# Nanobody replacements against an HPF/RaiA family protein

The target was an HPF/RaiA family ribosome-associated protein from Pseudomonadota.

Target sequence: MQVQVNTDRQIQGGESLARWVEQETLTRLARFREYLTRVEVFLSDENAGKAGASDKRCRMEARPAGRPPVTVTATADKVADAFIATTDKLVRALETDIGRGKNHKGSDTIRTADGE

Starting nanobody, numbered sequentially: EVQLVESGGRLVRTGGSLRLSCAASGRTVRTLTMGWFRQAPGKEREVVAAIFSGSDITWHADFVKGRFTISRDNAKNTVYLQMNSLKPEDTAVYYCAADRYGPLGDDYDYWGQGTQVTVSS

Backbone model:
């Protein structure tokens, strides 16, 4: 799984932020490593220099092999909060995408069969 | 809850060096993004340097690059700011701050009391 991070010039942190986001993306999406070929992360400031709650945006595009990409976005007051929120949405979307692409019984229900 | 206690601020001469310390309690500093901020009289508070949660990745503002270095000692649960080649423009109250995820920005969750650094001619 390859991760690419793109930041708008208005986003402070430069290469250090990009390295941190790459590391966090690899860690948080580790269970999808064999499902995804590529993840792109886009960070932007929608209203740079102007007051505005939730003016930082993250967009993530995850590409499964041989499948359409899954794209999610979120906004927040802080860059990292937007990134974390978008990552959480992506995890949920990928879980759903895997379920649609698979039509095999039992796998999704085995761990909850006994009602522990 | 996280508590942060800064120390080391004092009067120094231009060209001098100073190390600030920030002792943390309540949570391990490695699990937090730790930052140093400064605020001069009449100016907005600005981020000086940060060390990002769960990593050894650091960031330094351009106005301090090559002069200031952030570091973290996990065994002592302490973050440092080594300040070299100090200029009168570096005179400010310096704050240690911590946030769960805020790599850069202005609204960290936890703040220290601040320590005054004064650089004289």
């Amino acid at each position: 799984m390859q991760v690419q991070v793109n930041t708008d010039r208005q986003i402070q942190g430069g290469e250090s932020l990009a390295r941190w986001v790459e590391q966090e993306t690899l860690t948080r999406l580790a269970r999808f490593r064999e499902y995804l070929t590529r993840v792109e992360v886009f960070l932007s400031d929608e209203n740079a220099g102007k007051a505005g709650a939730s003016d930082k945006r993250c967009r993530m595009e995850a590409r499964p092999a041989g499948r359409p990409p899954v794209t999610v976005t979120a906004t927040a007051d802080k860059v990292a909060d937007a990134f974390i929120a978008t990552t959480d949405k992506l995890v949920r979307a990928l879980e759903t995408d895997i379920g649609r692409g698979k039509n095999h019984k039992g796998s999704d229900t085995i761990r909850t069969a006994d009602g522990e | 809850e996280v508590q942060l206690v800064e120390s080391g601020g004092r009067l120094v001469r231009t060209g001098g060096s100073l190390r600030l310390s920030c002792a943390a309690s309540g949570r391990t500093v490695r699990t937090l993004t730790m930052g140093w901020f400064r605020q001069a009289p009449g100016k907005e508070r600005e981020v000086v340097a940060a060390i990002f949660s769960g990593s050894d990745i650091t960031w330094h503002a351009d106005f301090v690059k090559g002069r200031f270095t952030i570091s973290r000692d996990n065994a002592k649960n302490t973050v440092y700011l080594q300040m070299n080649s100090l200029k009168p423009e570096d005179t400010a109250v310096y704050y240690c701050a911590a946030d769960r995820y805020g790599p850069l920005g202005d609204d960290y969750d936890y703040w220290g009391q601040g320590t005054q650094v004064t650089v004289s001619s």

All structures and binding changes described here were predicted by computer, and none was measured in an experiment.

## Trial 1: W59D

W59D weakened the modelled interaction, so the starting design remained the parent. In the binder's CDR2, W59 had rested against target G13 and S16. Aspartate hydrogen-bonded to S16 but no longer reached G13, and binder P103 lost contact with target L17 and A80. The new bond apparently could not make up for the lost packing.

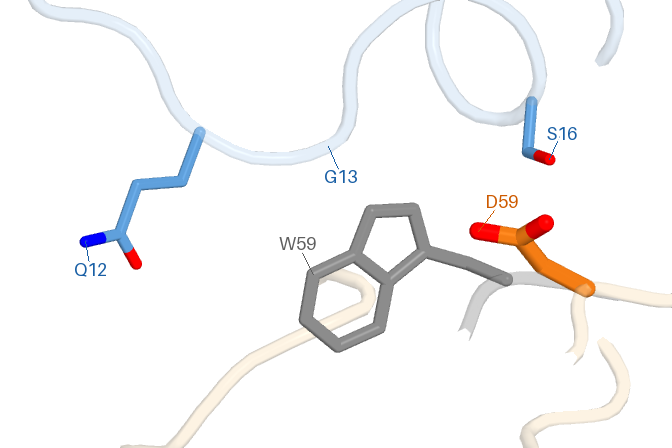
W59D beside target Q12, G13 and S16, with the old side chain gray, the new one orange and target residues blue. In every panel, a dashed line is a polar contact in that particular model; a bond that most other predictions lack is treated as absent in the text.

## Trial 2: F52G+Y101F

Predicted affinity fell sharply with F52G+Y101F, and the pair was dropped. Binder F52 had covered S16, L17 and W20 on a target helix, while Y101 in CDR3 met target I84. The variant could not be placed reliably. Removing a whole ring at 52 was more drastic than removing a hydroxyl at 101, but their effects were not separated.

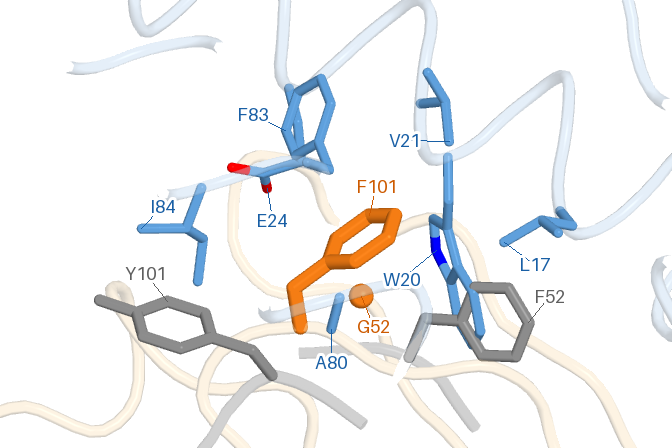
F52G+Y101F with target L17, W20, A80 and I84.

## Trial 3: Y108K+D109L

Y108K+D109L was expected to hurt binding badly and was not kept. In the parent's CDR3, Y108 only grazed target K78, but D109 formed a salt bridge with it. No dependable complex emerged, plausibly because the pair removed a negative charge and added a positive one near that lysine.

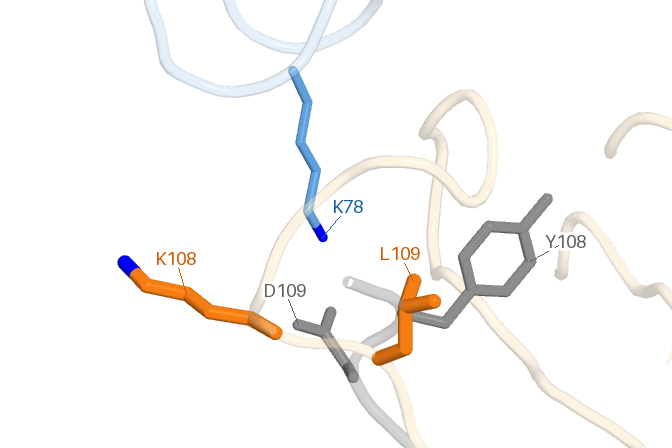
Y108K+D109L overlaid on the parent's pose beside target K78.

## Trial 4: P103S+D106N

With P103S+D106N, predicted affinity rose, and this variant became the parent. P103 in CDR3 had contacted target L17, W20 and A80, whereas serine merely brushed target K78. Binder position 106 had no consistent partner before or after. The contacts did not explain the gain, and neither replacement could be credited alone.

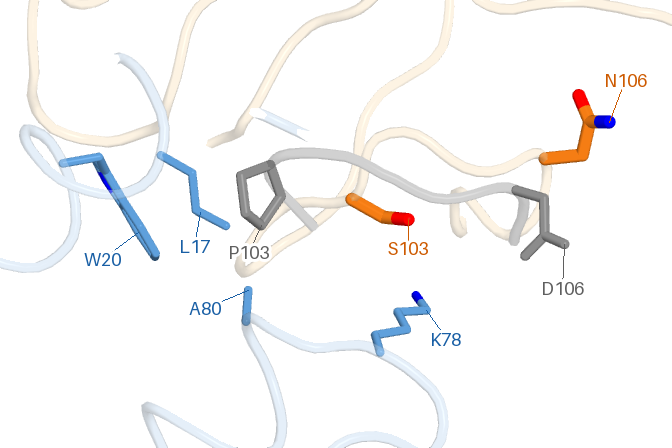
P103S+D106N with target L17, W20, K78 and A80.

## Trial 5: I57Y

The modelled interaction became much weaker with I57Y, so isoleucine stayed. This CDR2 side chain had nestled against target S16, R19 and W20. Tyrosine left the binding geometry uncertain, perhaps because its long, rigid ring fitted poorly against that part of the helix.

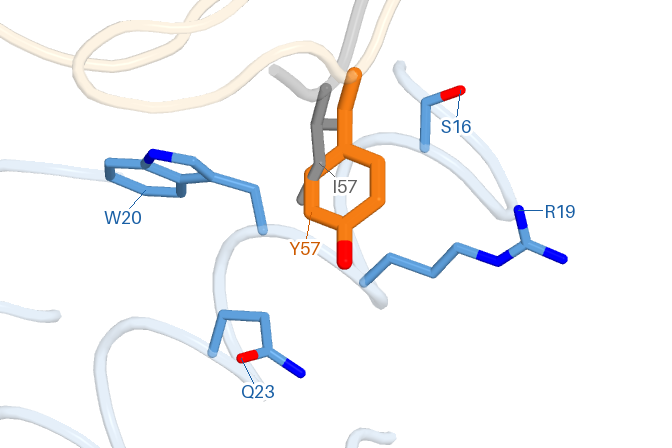
I57Y with target S16, R19, W20 and Q23.

## Trial 6: S55T+I57L

S55T+I57L lowered predicted affinity steeply and was discarded. Binder S55 had only skimmed target W20 and Q23, next to the patch held by I57. The variant had no trustworthy placement. Both replacements were conservative, which suggested sensitivity to shape, whether from threonine's extra methyl group or leucine's different branching.

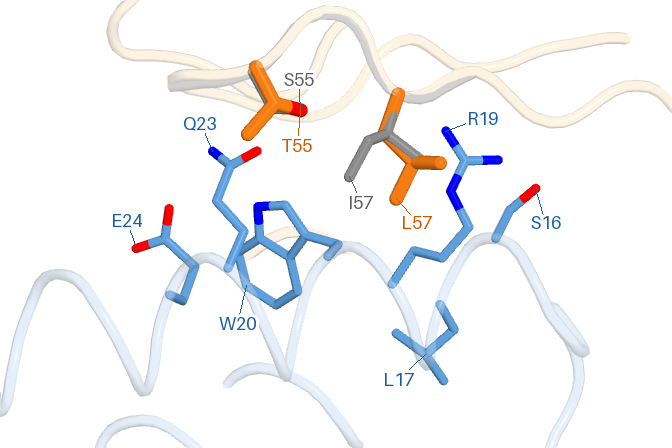
S55T+I57L overlaid on the parent's pose near target S16, R19, W20 and Q23.

## Trial 7: S53T

S53T left predicted affinity about level, and the parent kept serine. Both residues hydrogen-bonded to target W20 through the backbone, an interaction that can survive a side-chain swap. Threonine added some packing against W20, without evident benefit.

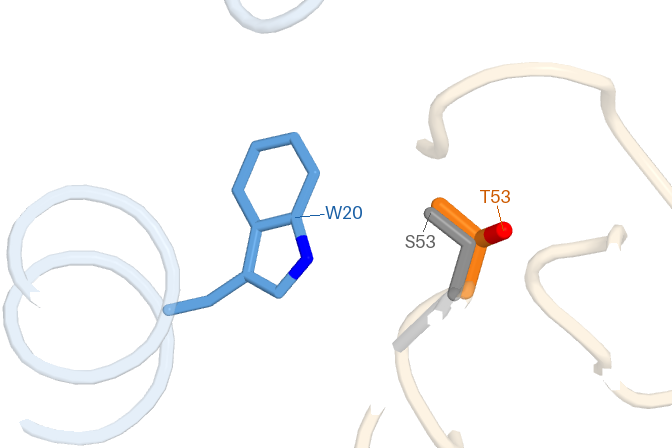
S53T beside target W20.

## Trial 8: G54N+D107K

G54N+D107K strengthened the modelled interaction and was carried forward. In CDR2, N54 preserved the backbone hydrogen bond to target Q23. In CDR3, K107 preserved both the backbone hydrogen bond and the packing with target K78. These unchanged contacts offered no explanation, and simple charge reasoning would have argued against putting one lysine beside another.

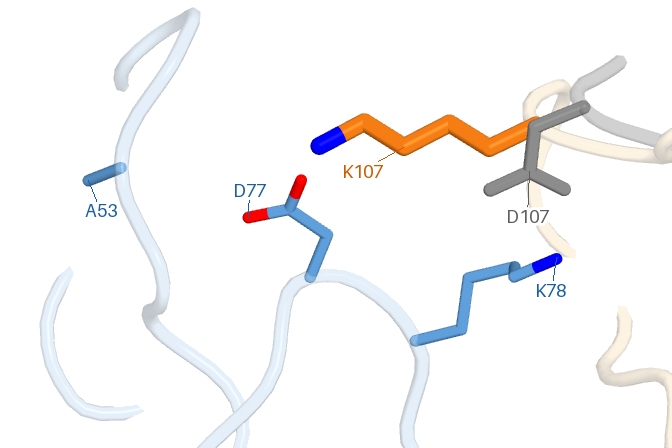
D107K near target D77 and K78.

## Trial 9: D99P+L104Q

A large fall in predicted affinity followed D99P+L104Q, leaving the parent unchanged. Binder D99 had formed a salt bridge with target K78, despite lying near the like-charged target D81, and binder L104 had leaned on target Q12 and G13. The variant's pose was unresolved. Losing the bridge, constraining CDR3 with proline or making 104 polar could each have contributed.

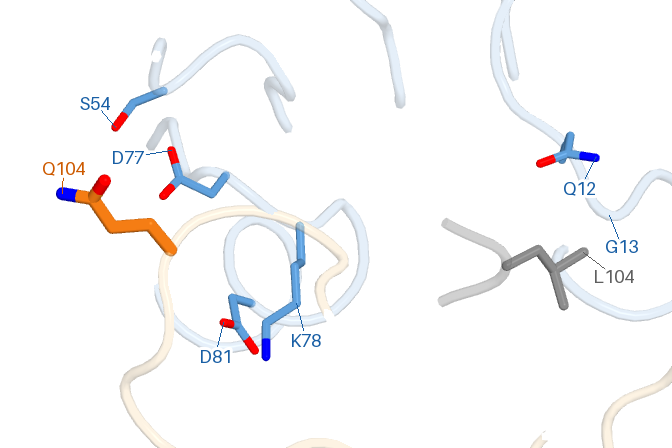
L104Q overlaid on the parent's pose, with target Q12, G13 and K78.

## Trial 10: F52V

F52V was expected to hurt binding severely and was rejected. The binder's phenylalanine had spanned target S16, L17 and W20, and valine gave no convincing bound arrangement. Together with the earlier glycine-containing variant, this suggested that position 52 needed a large side chain as well as hydrophobicity.

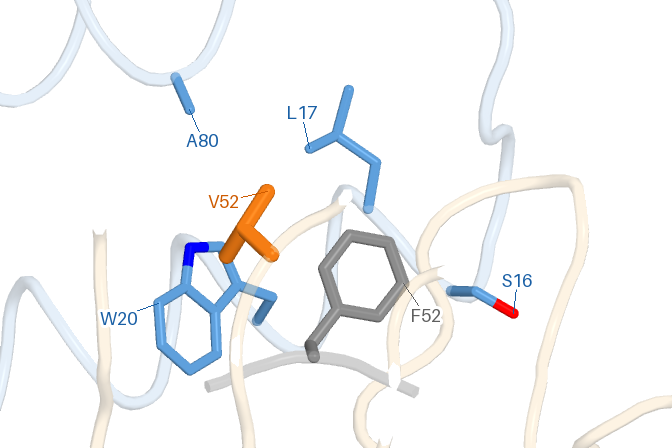
F52V with target S16, L17, W20 and A80.

## Trial 11: T58L+S103E

The modelled interaction was essentially unchanged by T58L+S103E, so neither replacement was adopted. Binder L58 retained the backbone hydrogen bond to target S16. E103 made fuller contact with target K78 than serine had, though without a salt bridge, and binder D99 no longer lay close to target D81. These seemingly favorable shifts brought no net gain.

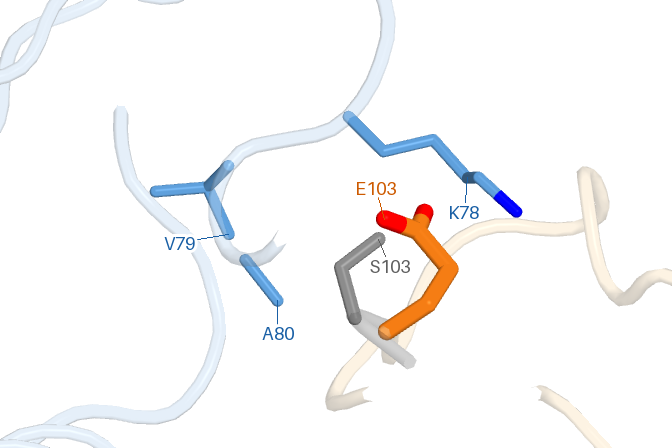
S103E beside target K78, V79 and A80.

## Trial 12: S55Y+I57D

Predicted affinity dropped heavily with S55Y+I57D, and the parent stood. The pair put a bulky ring where binder S55 had lightly touched target W20 and Q23, and a charge where I57 had met target S16, R19 and W20. No reliable pose resulted. Any attraction between aspartate and R19 was apparently insufficient, although the tyrosine may have shared the blame.

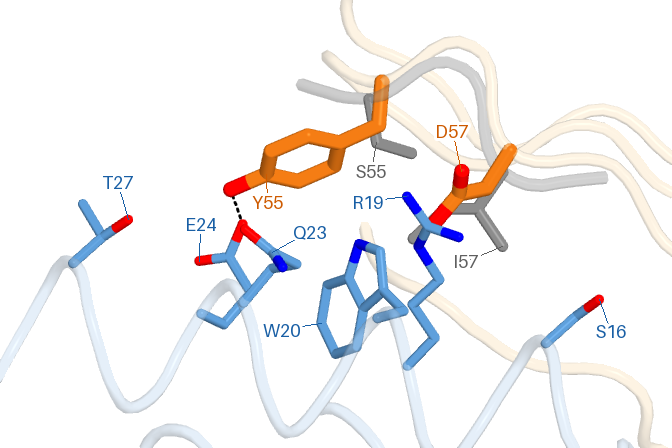
S55Y+I57D with target S16, R19, W20 and Q23.

## Trial 13: G102F

G102F raised predicted affinity and joined the parent. Glycine in CDR3 had made only marginal contact with target A80, but phenylalanine reached target G13, S16, L17 and W20. Its binder neighbors adjusted: Y101 gained W20, F52 gave up S16 and L17, and W59 gave up G13. The new ring probably covered this patch more effectively than those neighbors had.

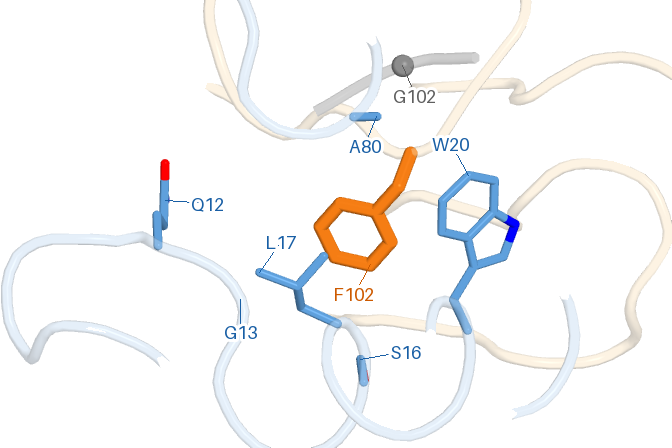
G102F with target G13, S16, L17, W20 and A80.

## Trial 14: I57L+F102L

I57L+F102L made the modelled interaction far weaker and was set aside. Both original binder residues had contacted target S16 and W20, and with two leucines the complex could not be modelled with confidence. Keeping both sites hydrophobic was seemingly not enough. I57L had now appeared in two unfavorable pairs, neither of which isolated it.

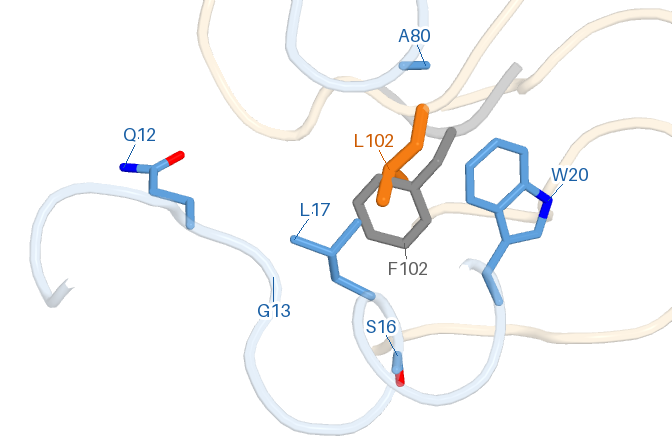
F102L with target G13, S16, L17 and W20.

## Trial 15: Y101L+L104P

Y101L+L104P was expected to hurt binding greatly and was not retained. Binder L101 still met target A80 and I84 but lost W20, while P104 kept the contact with target Q12. Binder F102 traded target G13 and S16 for V79, as F52 regained S16 and W59 regained G13. Either the missing ring or the proline may have unsettled CDR3.

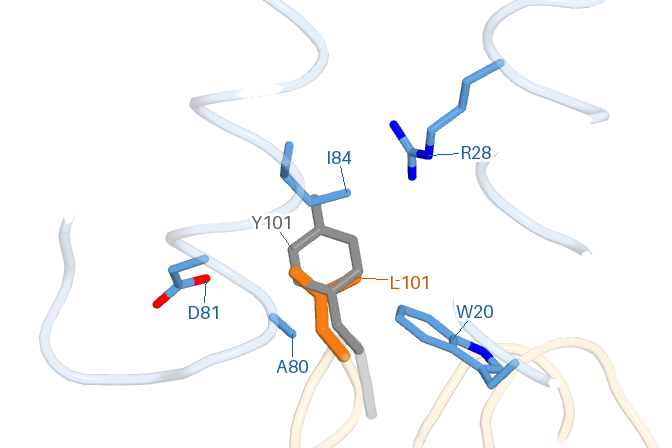
Y101L with target W20, A80 and I84.

## Trial 16: F102I

With F102I, predicted affinity fell a long way, so phenylalanine remained. Isoleucine held on to target L17 and W20 but missed G13 and S16. Binder F52 and W59 again picked up S16 and G13, respectively, without rescuing the result. This single replacement pointed to the value of a flat ring spanning the whole patch.

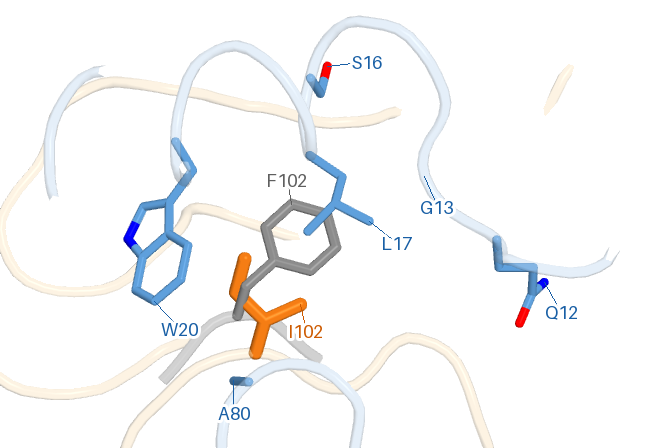
F102I with target G13, S16, L17 and W20.

## Trial 17: W59P+F102Y

The modelled interaction weakened drastically with W59P+F102Y, and the parent was kept. Binder W59 had touched target S16, while F102 covered target G13, S16, L17 and W20. The variant's placement was too uncertain to interpret. Proline might have distorted the CDR2 backbone, or tyrosine's hydroxyl might have been costly to bury.

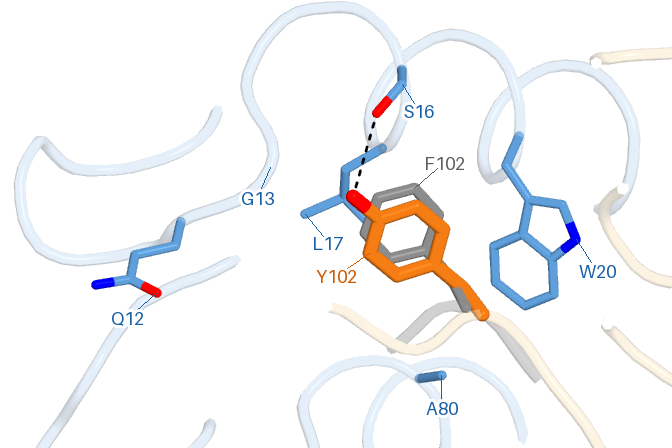
F102Y with target G13, S16, L17 and W20.

## The final design and what the target wants

The best design carried G54N+G102F+P103S+D106N+D107K. Its interface was confidently modelled, and its predicted affinity was far above that of the starting nanobody.

Final sequence: EVQLVESGGRLVRTGGSLRLSCAASGRTVRTLTMGWFRQAPGKEREVVAAIFSNSDITWHADFVKGRFTISRDNAKNTVYLQMNSLKPEDTAVYYCAADRYFSLGNKYDYWGQGTQVTVSS

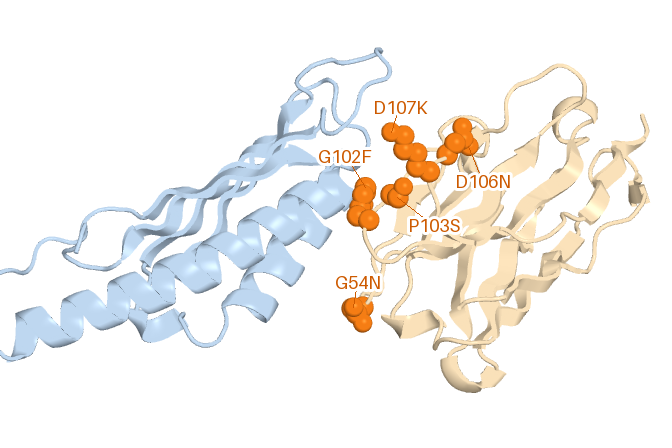
The final complex, with the target pale blue, the binder pale orange and side chains differing from the start as orange spheres.

The predictions favored well-fitted nonpolar side chains around target S16, L17 and W20. The clearest cases, each supported by a single replacement, were phenylalanine at binder positions 52 and 102 and isoleucine at 57. Tryptophan was preferred to aspartate at 59. Binder Y101 and L104 extended the interface toward target I84 and Q12, although both were tested only in pairs.

Around target K78, the favored designs kept salt bridges from binder D99 and D109, again on paired evidence. Not every nearby residue needed to be acidic, since the best design had K107. Binder positions 53, 54, 58 and 107 made backbone hydrogen bonds and tolerated the side chains tried.

The predictions argued against shrinking the aromatic residues, reshaping I57 or removing the acids that paired with target K78. Every variant that introduced a proline was also predicted to bind much more weakly, though each carried a second replacement.